The starting design is a helical minibinder of 94 residues, set against the Letm1 RBD domain of YLH47, a mitochondrial LETM1 domain-containing protein from Saccharomyces cerevisiae.

Target sequence: KLENLRNTRKLMSEIIKNNKSHFKPNNISEEQKALFNRFYTHVRATGVPESRQQLIEVARLFTDDTVLDNVTRPYLIALAKYMNLQPFGTDVMLRYRIRYKMLELKKDDLSIYYEDAEQLSLSELKTACASRGIRSVDVEPSVLYSNLRLWLNMRLKDKIPSTLLIMATAYNYGNVQSKESLYDALCDVLIGIPD

Starting binder: SRELLERVKREVKSVGNGDYRALAEVLRLAADRIDISDEEERLAERLLDELRSDNVDIEAVLNLLFSIDDVADDYDNFDMSEVVYDFLKFFFKR

Structure prediction before any mutation:
């Protein structure tokens, strides 16, 4: 059970890290296209966005629907397994199942955020992190809290789509020496950095 | 309000399998009483039309529900987002 979840999360991390294609938003205005193109060009040239706010605005150009429509079936299966969902059925069924899970998490995010995450027991904190794909094994409680709080701020304040946030979280999963912020991982996911 | 949201939750849970017209009436109740944007209202009307149709297209229903949540998220309309979640439970948690 736990071993299968770790293997699945490692697989998803590897899929994301090996992705050479960037995500492209669709059904957006010419102004929004210019925003995306400016971001993409700058990150390709320098390795970082112009600002954190720029990154947030670009991420918000996407919806969970547009992200999920643009990934392959192996990716959908890996994401479903990463979220401990049934990986069977058509691509359409997998996308609906994943989207439903994302809404379930958003409702839980709201509950935790407004009822104060500091009130969570260690067991509750580990469960909350695990359900979001945040590493919870061999992690100090203060780090668990800090990582969960960062997730909540990015999801609820920055309004980053849940699928992109999950992918960014998975990007760093299993890295012993990972010091990238979740924002840095999000940038890497959007750009599809070569290597 | 909280009272409205709990009423909507209870009423959706009581809707029988395949009774999409009953589901539509609960949606109308919620949409009339929650302060929603024009875009949310437009999507809700399309969803009502689909739920009331002779041959309900479930994929269209799901797509509309997710679209309403996307708009509700943009407007920080947590009440409407909770309603959408309760409606999705009808399809996923049965």
């Amino acid at each position: 059970k736990l071993e299968n979840l770790r293997n699945t999360r490692k697989l998803m991390s590897e899929i994301i890290k090996n992705n050479k294609s960037h995500f492209k938003p669709n059904n957006i205005s010419e102004e929004q296209k210019a925003l995306f193109n400016r971001f993409y060009t700058h990150v390709r040239a320098t390795g970082v966005p112009e600002s954190r706010q720029q990154l947030i605005e670009v991420a918000r150009l996407f919806t969970d629907d547009t992200v999920l429509d643009n990934v392959t079936r192996p990716y959908l299966i890996a994401l479903a397994k990463y979220m401990n969902l049934q990986p069977f059925g058509t691509d359409v069924m997998l996308r609906y199942r994943i989207r439903y899970k994302m809404l379930e998490l958003k409702k839980d995010d709201l509950s935790i955020y407004y009822e104060d995450a500091e009130q969570l027991s260690l067991s509750e904190l580990k469960t909350a992190c695990a359900s979001r794909g945040i590493r919870s094994v061999d992690v100090e409680p203060s780090v668990l809290y800090s990582n969960l709080r960062l997730w909540l701020n990015m999801r609820l304040k920055d309004k980053i789509p849940s699928t992109l946030l999950i992918m960014a979280t998975a990007y760093n999963y299993g890295n012993v020496q990972s010091k990238e912020s979740l924002y840095d991982a999000l940038c890497d996911v959007l750009i599809g950095i070569p290597d | 309000s909280r009272e409205l949201l709990e009423r909507v939750k209870r009423e959706v849970k009581s809707v029988g399998n395949g009774d999409y017209r009953a589901l539509a009436e609960v949606l109308r109740l919620a949409a009339d009483r929650i302060d929603i944007s024009d875009e949310e209202e437009r999507l809700a009307e399309r969803l009502l039309d689909e739920l009331r149709s002779d041959n309900v297209d479930i994929e269209a229903v799901l797509n509309l529900l997710f679209s309403i949540d996307d708009v509700a998220d943009d407007y920080d309309n947590f009440d409407m987002s909770e309603v959408v979640y309760d409606f999705l439970k009808f399809f996923f948690k049965r």

The binder lays its fourth and fifth helices along the target. From helix 4, Leu62 and Phe66 rest on target Tyr96, while from helix 5, Tyr85, Leu88 and Phe92 gather around target Tyr100. Several acidic binder residues pair with the target's lysines and arginines. Every structure and outcome here comes from computed predictions, not from measurement.

Each trial swaps binder residues in the parent, meaning the best design so far.

## Trial 1: Three acidic residues

Problem: With Glu59Ile/Asp69Lys/Glu82Gln, does the binder become less sticky toward the target?

Solution: Yes, it is predicted to be far less sticky, and the parent stays. In the parent, Glu59 makes a backbone hydrogen bond with target Tyr96, while Asp69 and Glu82 pair with target Lys106 and Lys107. The variant has no reliable placement. Lost charge pairing is a plausible cause, though no swap is isolated.

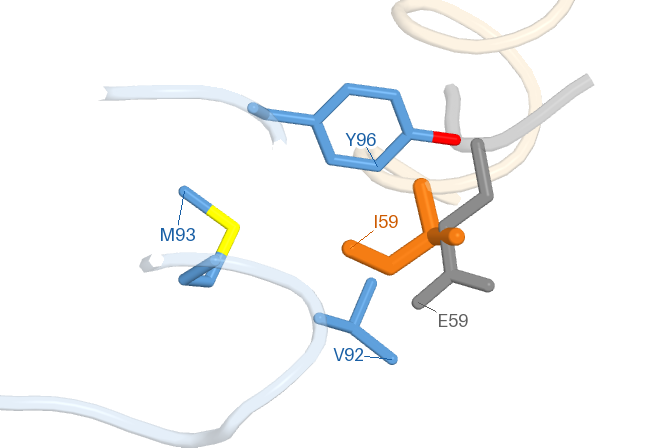
Glu59Ile, with the old side chain in gray, the new in orange, and target Val92, Met93 and Tyr96 in blue. Here and below, any dashes link polar atoms that lie close in one sampled model; the text follows the consensus of the predictions, so the two can differ.

## Trial 2: Two charges and a hydroxyl

Problem: Can we order Glu6Arg/Lys13Glu/Tyr85Phe without worrying about losing binding?

Solution: Yes, predicted binding holds steady, though the swaps are not kept. Binder positions 6 and 13 make no lasting target contact. Phe85 meets target Tyr100, Leu103, Glu104 and Lys107 just as tyrosine does, suggesting that the ring matters more than its hydroxyl.

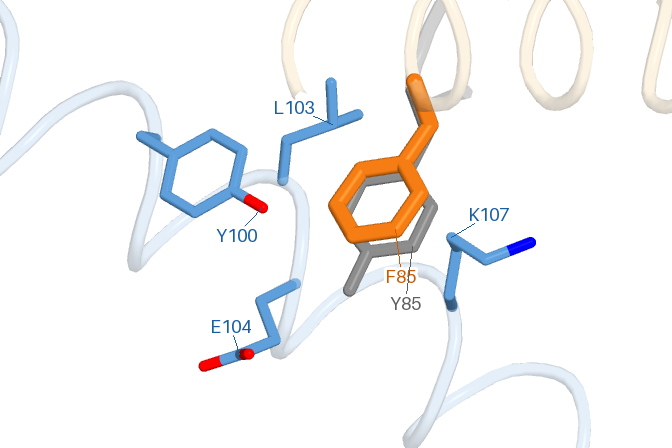
Tyr85Phe with target Tyr100, Leu103, Glu104 and Lys107.

## Trial 3: A longer acid and a valine

Problem: Does Asp69Glu/Lys93Val strengthen, weaken or preserve binding?

Solution: It strengthens binding, by this estimate, and becomes the parent. Glu69 keeps the aspartate's contact with target Leu103 and salt bridge to target Lys106. Val93 gives up a salt bridge to target Glu104 and only grazes target Tyr100. The longer acid may reach its partner more comfortably, but either swap could be responsible.

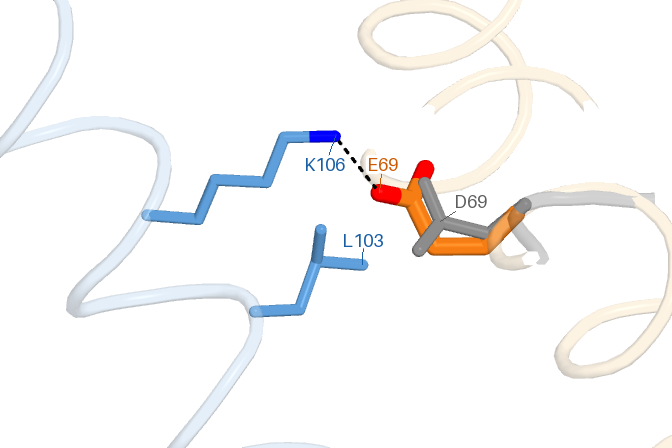
Asp69Glu with target Leu103 and Lys106.

## Trial 4: Neighbours on helix 4

Problem: Is Leu62His/Asn63Leu worse at binding than the parent?

Solution: Yes, it is predicted to be worse, and is set aside. His62 still lies against target Tyr96, but Leu63 loses the asparagine's hydrogen bond to that tyrosine and only brushes it and target Asp65. The cost may come from that bond or from putting polar histidine in a hydrophobic contact.

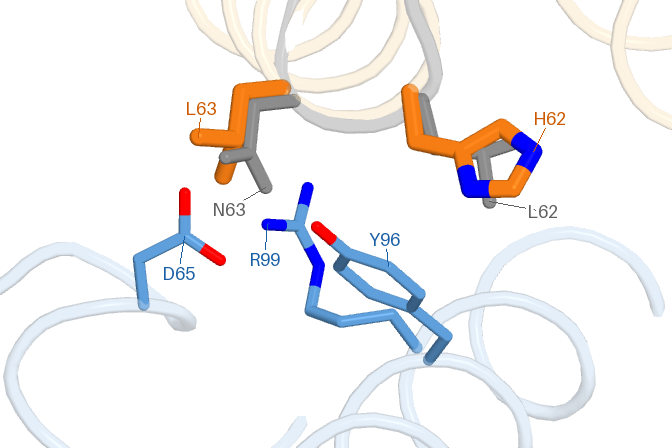
Leu62His and Asn63Leu with target Asp65, Tyr96 and Arg99.

## Trial 5: A shorter acid and a tyrosine

Problem: After Glu69Asp/Phe78Tyr, does the binder hold the target more or less avidly?

Solution: Apparently neither; computed binding looks unchanged, and the parent stays. Asp69 retains target Leu103 and Lys106 as partners. Tyr78 keeps the contact with target Leu110 and adds packing and a hydrogen bond with target Tyr114, perhaps offsetting a cost of the shorter acid.

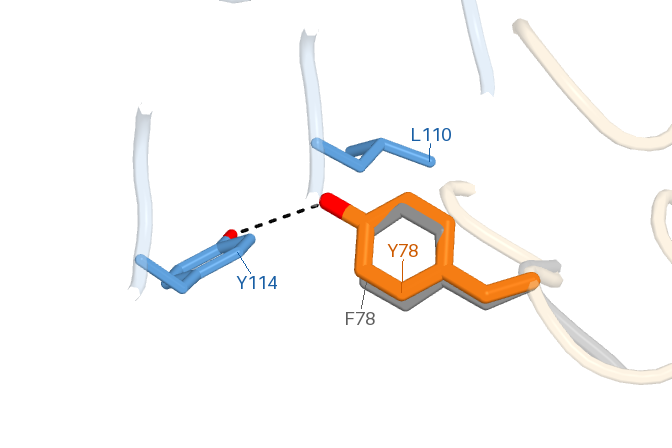
Phe78Tyr with target Leu110 and Tyr114.

## Trial 6: Alanine with the same tyrosine

Problem: Does Glu69Ala/Phe78Tyr make the binder less sticky?

Solution: Yes, less sticky in the prediction, so neither swap is kept. Ala69 touches target Leu103 but cannot pair with target Lys106, and Tyr78 now rests only on target Leu110. This variant differs from the previous one at binder position 69 alone, so aspartate outperforms alanine there, probably through its charge.

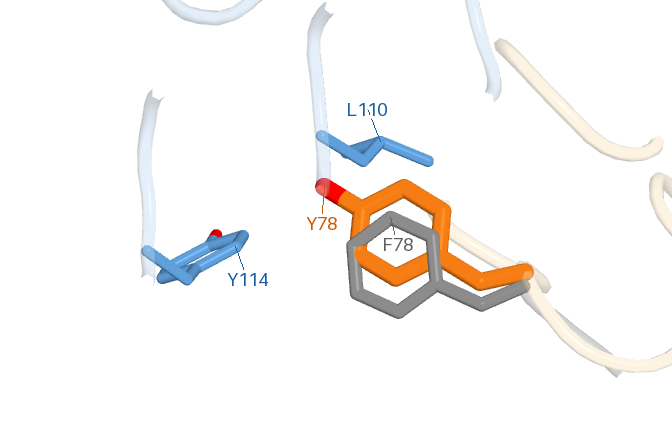
Phe78Tyr in this variant, with target Leu110 and Tyr114.

## Trial 7: Three hydrophobic side chains

Problem: Can we order Asp76Val/Tyr85Trp/Lys89Phe without fear of losing binding?

Solution: No, predicted binding drops sharply, and the parent stays. In the parent, Asp76 pairs with target Lys159, Tyr85 nestles among four target residues, and Lys89 skims target Tyr100. The variant cannot be placed with confidence. Crowding by tryptophan or loss of the loop's salt bridge could each contribute.

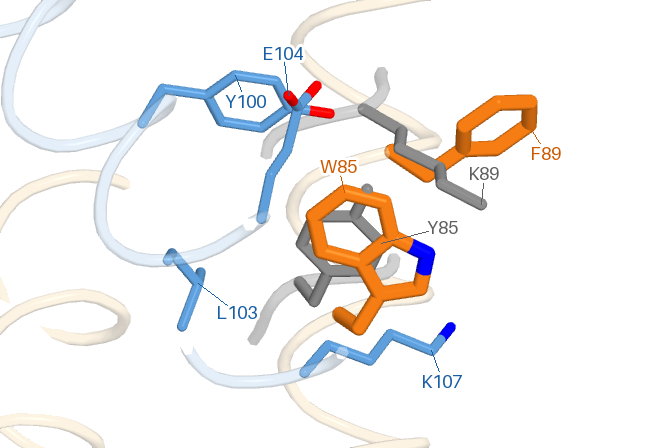
Tyr85Trp and Lys89Phe with target Tyr100, Leu103, Glu104 and Lys107.

## Trial 8: From acid to amide

Problem: What is our best estimate for Glu59Gln: stronger, weaker or preserved binding?

Solution: Stronger, by this estimate, and the swap is carried forward. Gln59 keeps the backbone hydrogen bond with target Tyr96, though it packs less against target Val92 and Tyr96, and binder Lys89 settles onto target Tyr100. A neutral amide may be easier than a charge to hold beside this hydrophobic patch.

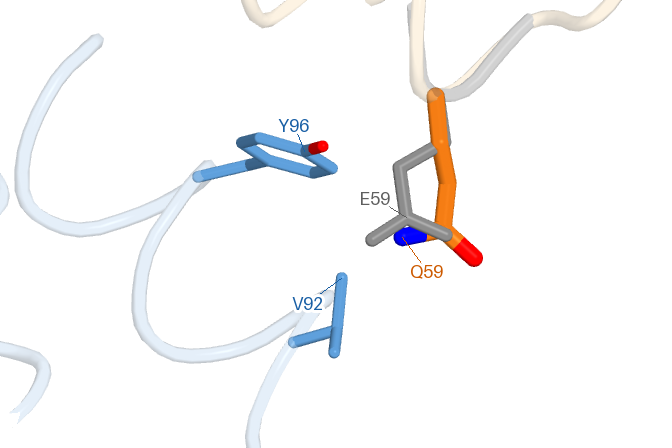
Glu59Gln with target Val92 and Tyr96.

## Trial 9: Two original residues

Problem: Does Gln59Glu/Glu69Asp bind worse than the parent?

Solution: Yes, far worse as modelled, so the parent stands. Glu59 still bonds with target Tyr96, and Asp69 still meets target Leu103 and Lys106, so the local contacts do not explain so large a drop. Elsewhere, binder Tyr85 loses its packing against target Leu103 and Glu104, which may contribute.

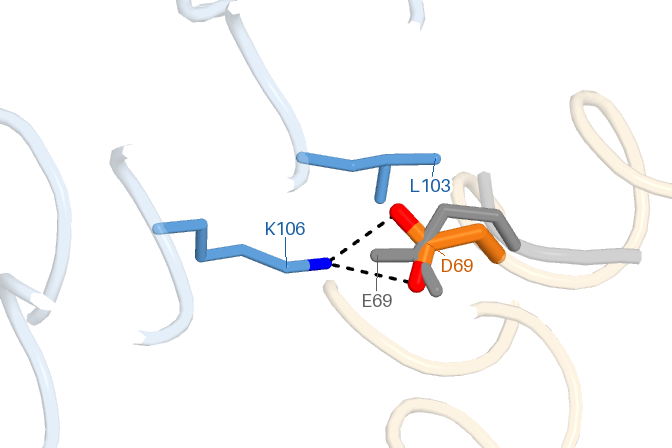
Glu69Asp with target Leu103 and Lys106.

## Trial 10: Two smaller residues

Problem: After Glu69Ala/Leu88Gly, is binding more or less avid?

Solution: Less avid, the prediction suggests, and the variant is dropped. Ala69 loses the salt bridge to target Lys106 and most contact with target Leu103, while Gly88 hardly reaches target Tyr100, where leucine packs. Binder Lys9 also approaches the like-charged target Lys107. The result echoes the earlier alanine, although both swaps remove contacts.

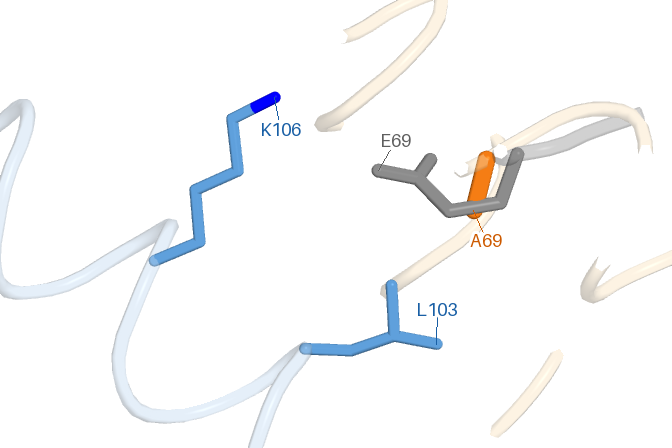
Glu69Ala with target Leu103 and Lys106.

## Trial 11: Two acids and a glycine

Problem: With Leu48Glu/Phe78Asp/Leu88Gly, does the binder become less sticky?

Solution: No, it is predicted to be slightly stickier, and becomes the parent. Binder position 48 has no stable target contact, and Asp78 touches target Leu110 as phenylalanine does. Gly88 largely lets go of target Tyr100, but binder Val84 gains target Leu103, and binder Ser81 and Tyr85 gain hydrogen bonds with target Lys106 and Tyr100. Helix 5 may sit closer, though no single swap earns the credit.

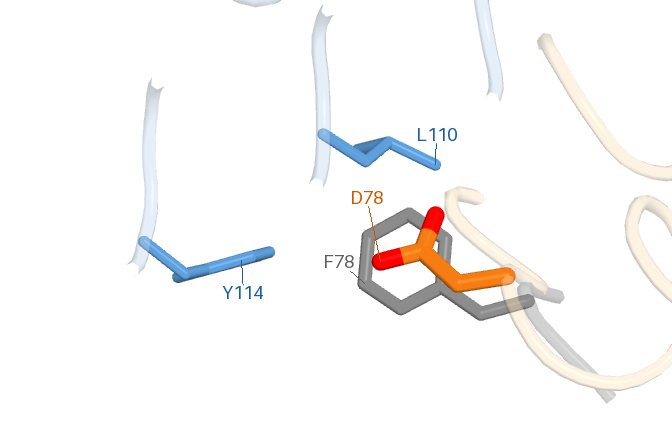
Phe78Asp with target Leu110 and Tyr114.

## Trial 12: Histidine at 85

Problem: Can we order Tyr85His and expect to keep binding?

Solution: No, binding is expected to fall steeply, so tyrosine stays. The binder adopts a different pose, with His85 meeting target Tyr113, Tyr114 and Asp116 instead of target Tyr100, Leu103, Glu104 and Lys107. A smaller, more polar ring seems unable to anchor the original site.

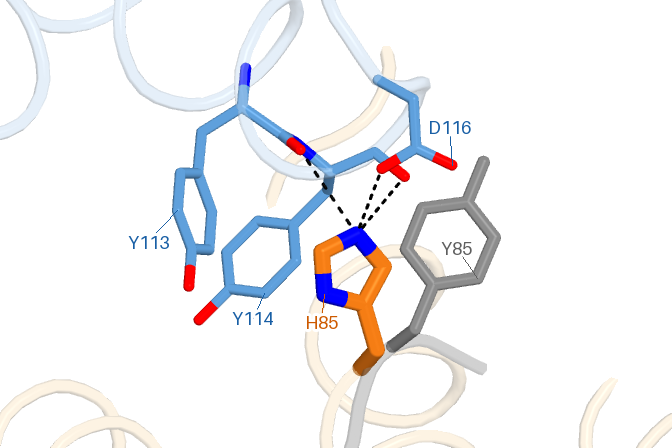
Tyr85His with target Tyr113, Tyr114 and Asp116, the old binder laid onto the new pose.

## Trial 13: Leucine at 85

Problem: Would Tyr85Leu strengthen, weaken or preserve binding?

Solution: It weakens binding greatly, by this estimate, and is not kept. Without the tyrosine's packing around target Tyr100 and Leu103, no dependable pose emerges. Since phenylalanine is tolerated, the site appears to need a flat aromatic ring, beyond mere hydrophobicity.

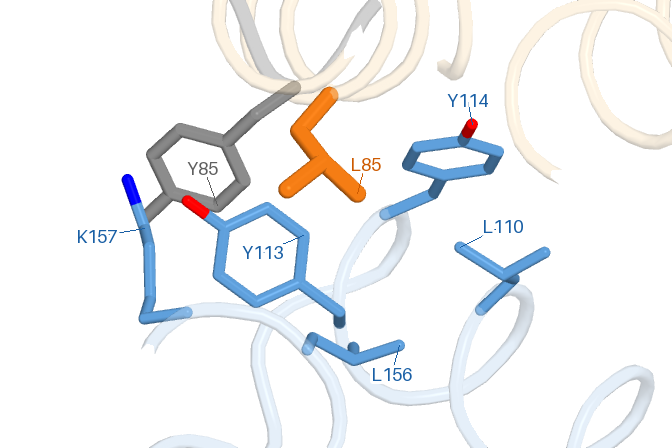
Tyr85Leu with target Leu110, Tyr113, Tyr114, Leu156 and Lys157, the old binder laid onto the new pose.

## Trial 14: Two polar positions

Problem: Is Asn63His/Ser81Ile a worse binder than the parent?

Solution: No, it is predicted to be slightly better, and both swaps go forward. Hydrogen bonds from Asn63 to target Tyr96 and from Ser81 to target Lys106 give way to glancing contacts. Binder Glu69 switches its salt bridge from target Lys106 to target Arg99. These changes do not clearly explain the small gain.

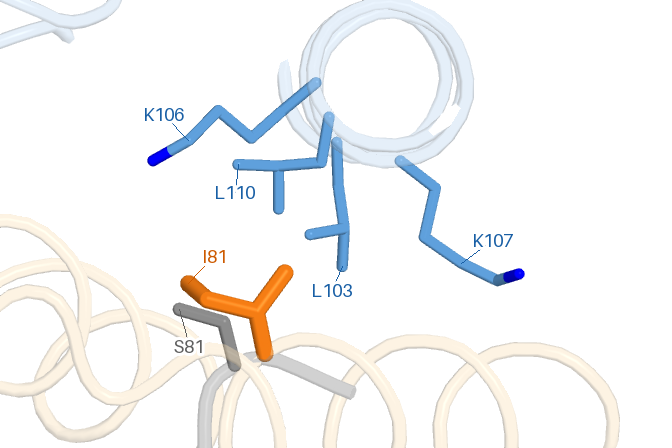
Ser81Ile with target Leu103, Lys106, Lys107 and Leu110.

## Trial 15: Leucine at 92

Problem: After Phe92Leu, does the binder bind more or less avidly?

Solution: Less avidly, as modelled, so phenylalanine stays. Phe92 spans target Tyr96, Arg97 and Tyr100, whereas Leu92 reaches only the tyrosines. The broader ring probably covers this aromatic surface better.

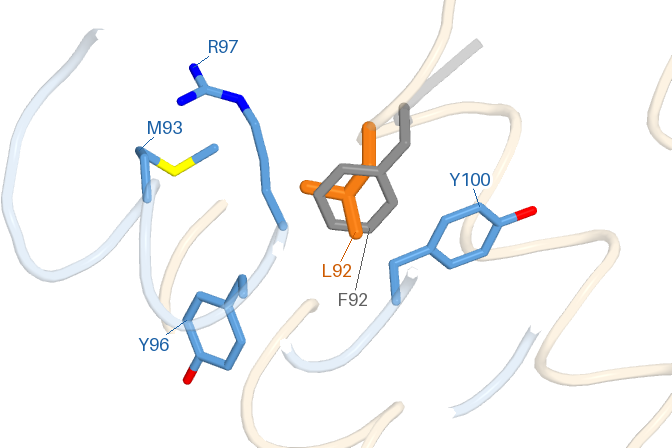
Phe92Leu with target Met93, Tyr96, Arg97 and Tyr100.

## Trial 16: Tryptophan at 59

Problem: Does Gln59Trp leave the binder less sticky?

Solution: No, it is predicted to be about equally sticky, and the parent stays. Gln59 touches target Val92, while Trp59 also covers target Met93 and Tyr96. Extra contact here does not translate into a computed gain.

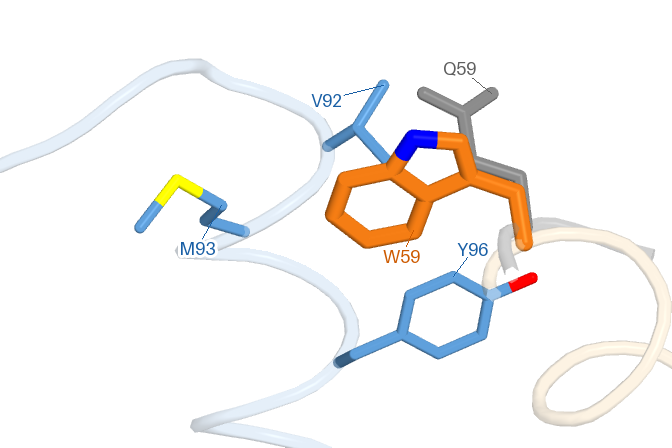
Gln59Trp with target Val92, Met93 and Tyr96.

## Trial 17: An amide and an indole

Problem: Can we order Glu69Gln/Asp78Trp without risking binding?

Solution: Yes, binding is expected to hold steady, though the parent is retained. Gln69 stays on target Leu103 but loses the salt bridge to target Arg99. Trp78 extends from target Leu110 to target Tyr114, and binder Asp74 gains a salt bridge to target Arg60. These gains and losses may cancel.

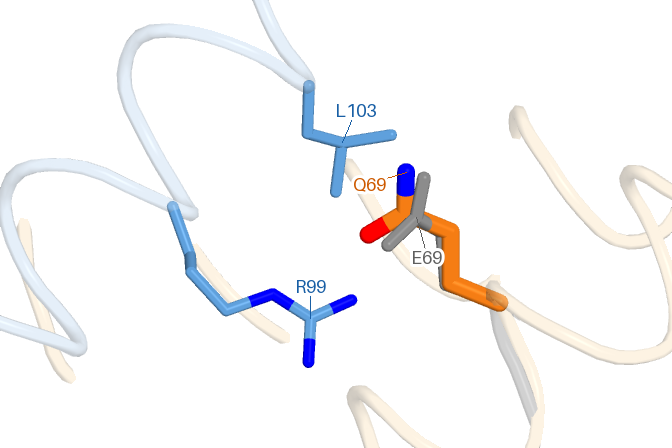
Glu69Gln with target Arg99 and Leu103.

## What the target wants

The best design comes from trial 14 and is predicted to bind far better than the start, with a confidently modelled interface. It carries Leu48Glu/Glu59Gln/Asn63His/Asp69Glu/Phe78Asp/Ser81Ile/Leu88Gly/Lys93Val.

Final binder: SRELLERVKREVKSVGNGDYRALAEVLRLAADRIDISDEEERLAERLEDELRSDNVDIQAVLHLLFSIEDVADDYDNDDMIEVVYDFGKFFFVR

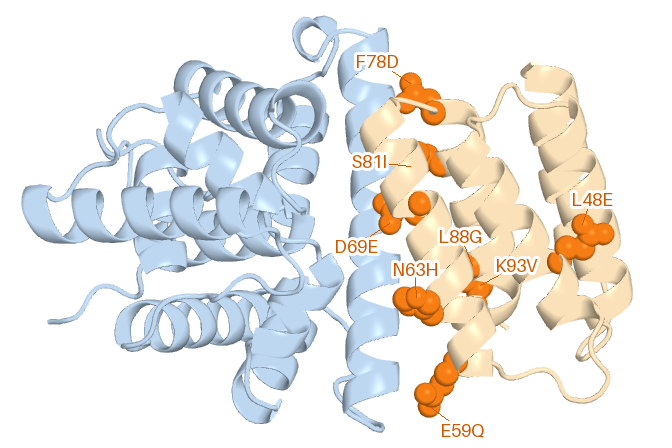
The final complex, with the target in pale blue, the binder in pale orange, and side chains that differ from the start as orange spheres.

The predictions favor an aromatic core against target Tyr96, Tyr100 and Leu103. Binder position 85 does best with tyrosine or phenylalanine, and position 92 with phenylalanine. Binder Leu62 and Phe66 complete this core, though neither is tested alone.

Around it, binder Glu69, Asp70, Asp73 and Asp76 face the target's basic Arg99, Lys106, Arg155 and Lys159. Glutamate is the best-supported choice at binder position 69, with aspartate or glutamine holding level alongside a new ring at 78. Binder position 59 favors a neutral residue over glutamate, while 78 accepts varied side chains.

The predictions argue against histidine or leucine at binder position 85 and leucine at 92. Less firmly, because the swaps come in groups, they also disfavor alanine at 69 and removing several interface acids at once.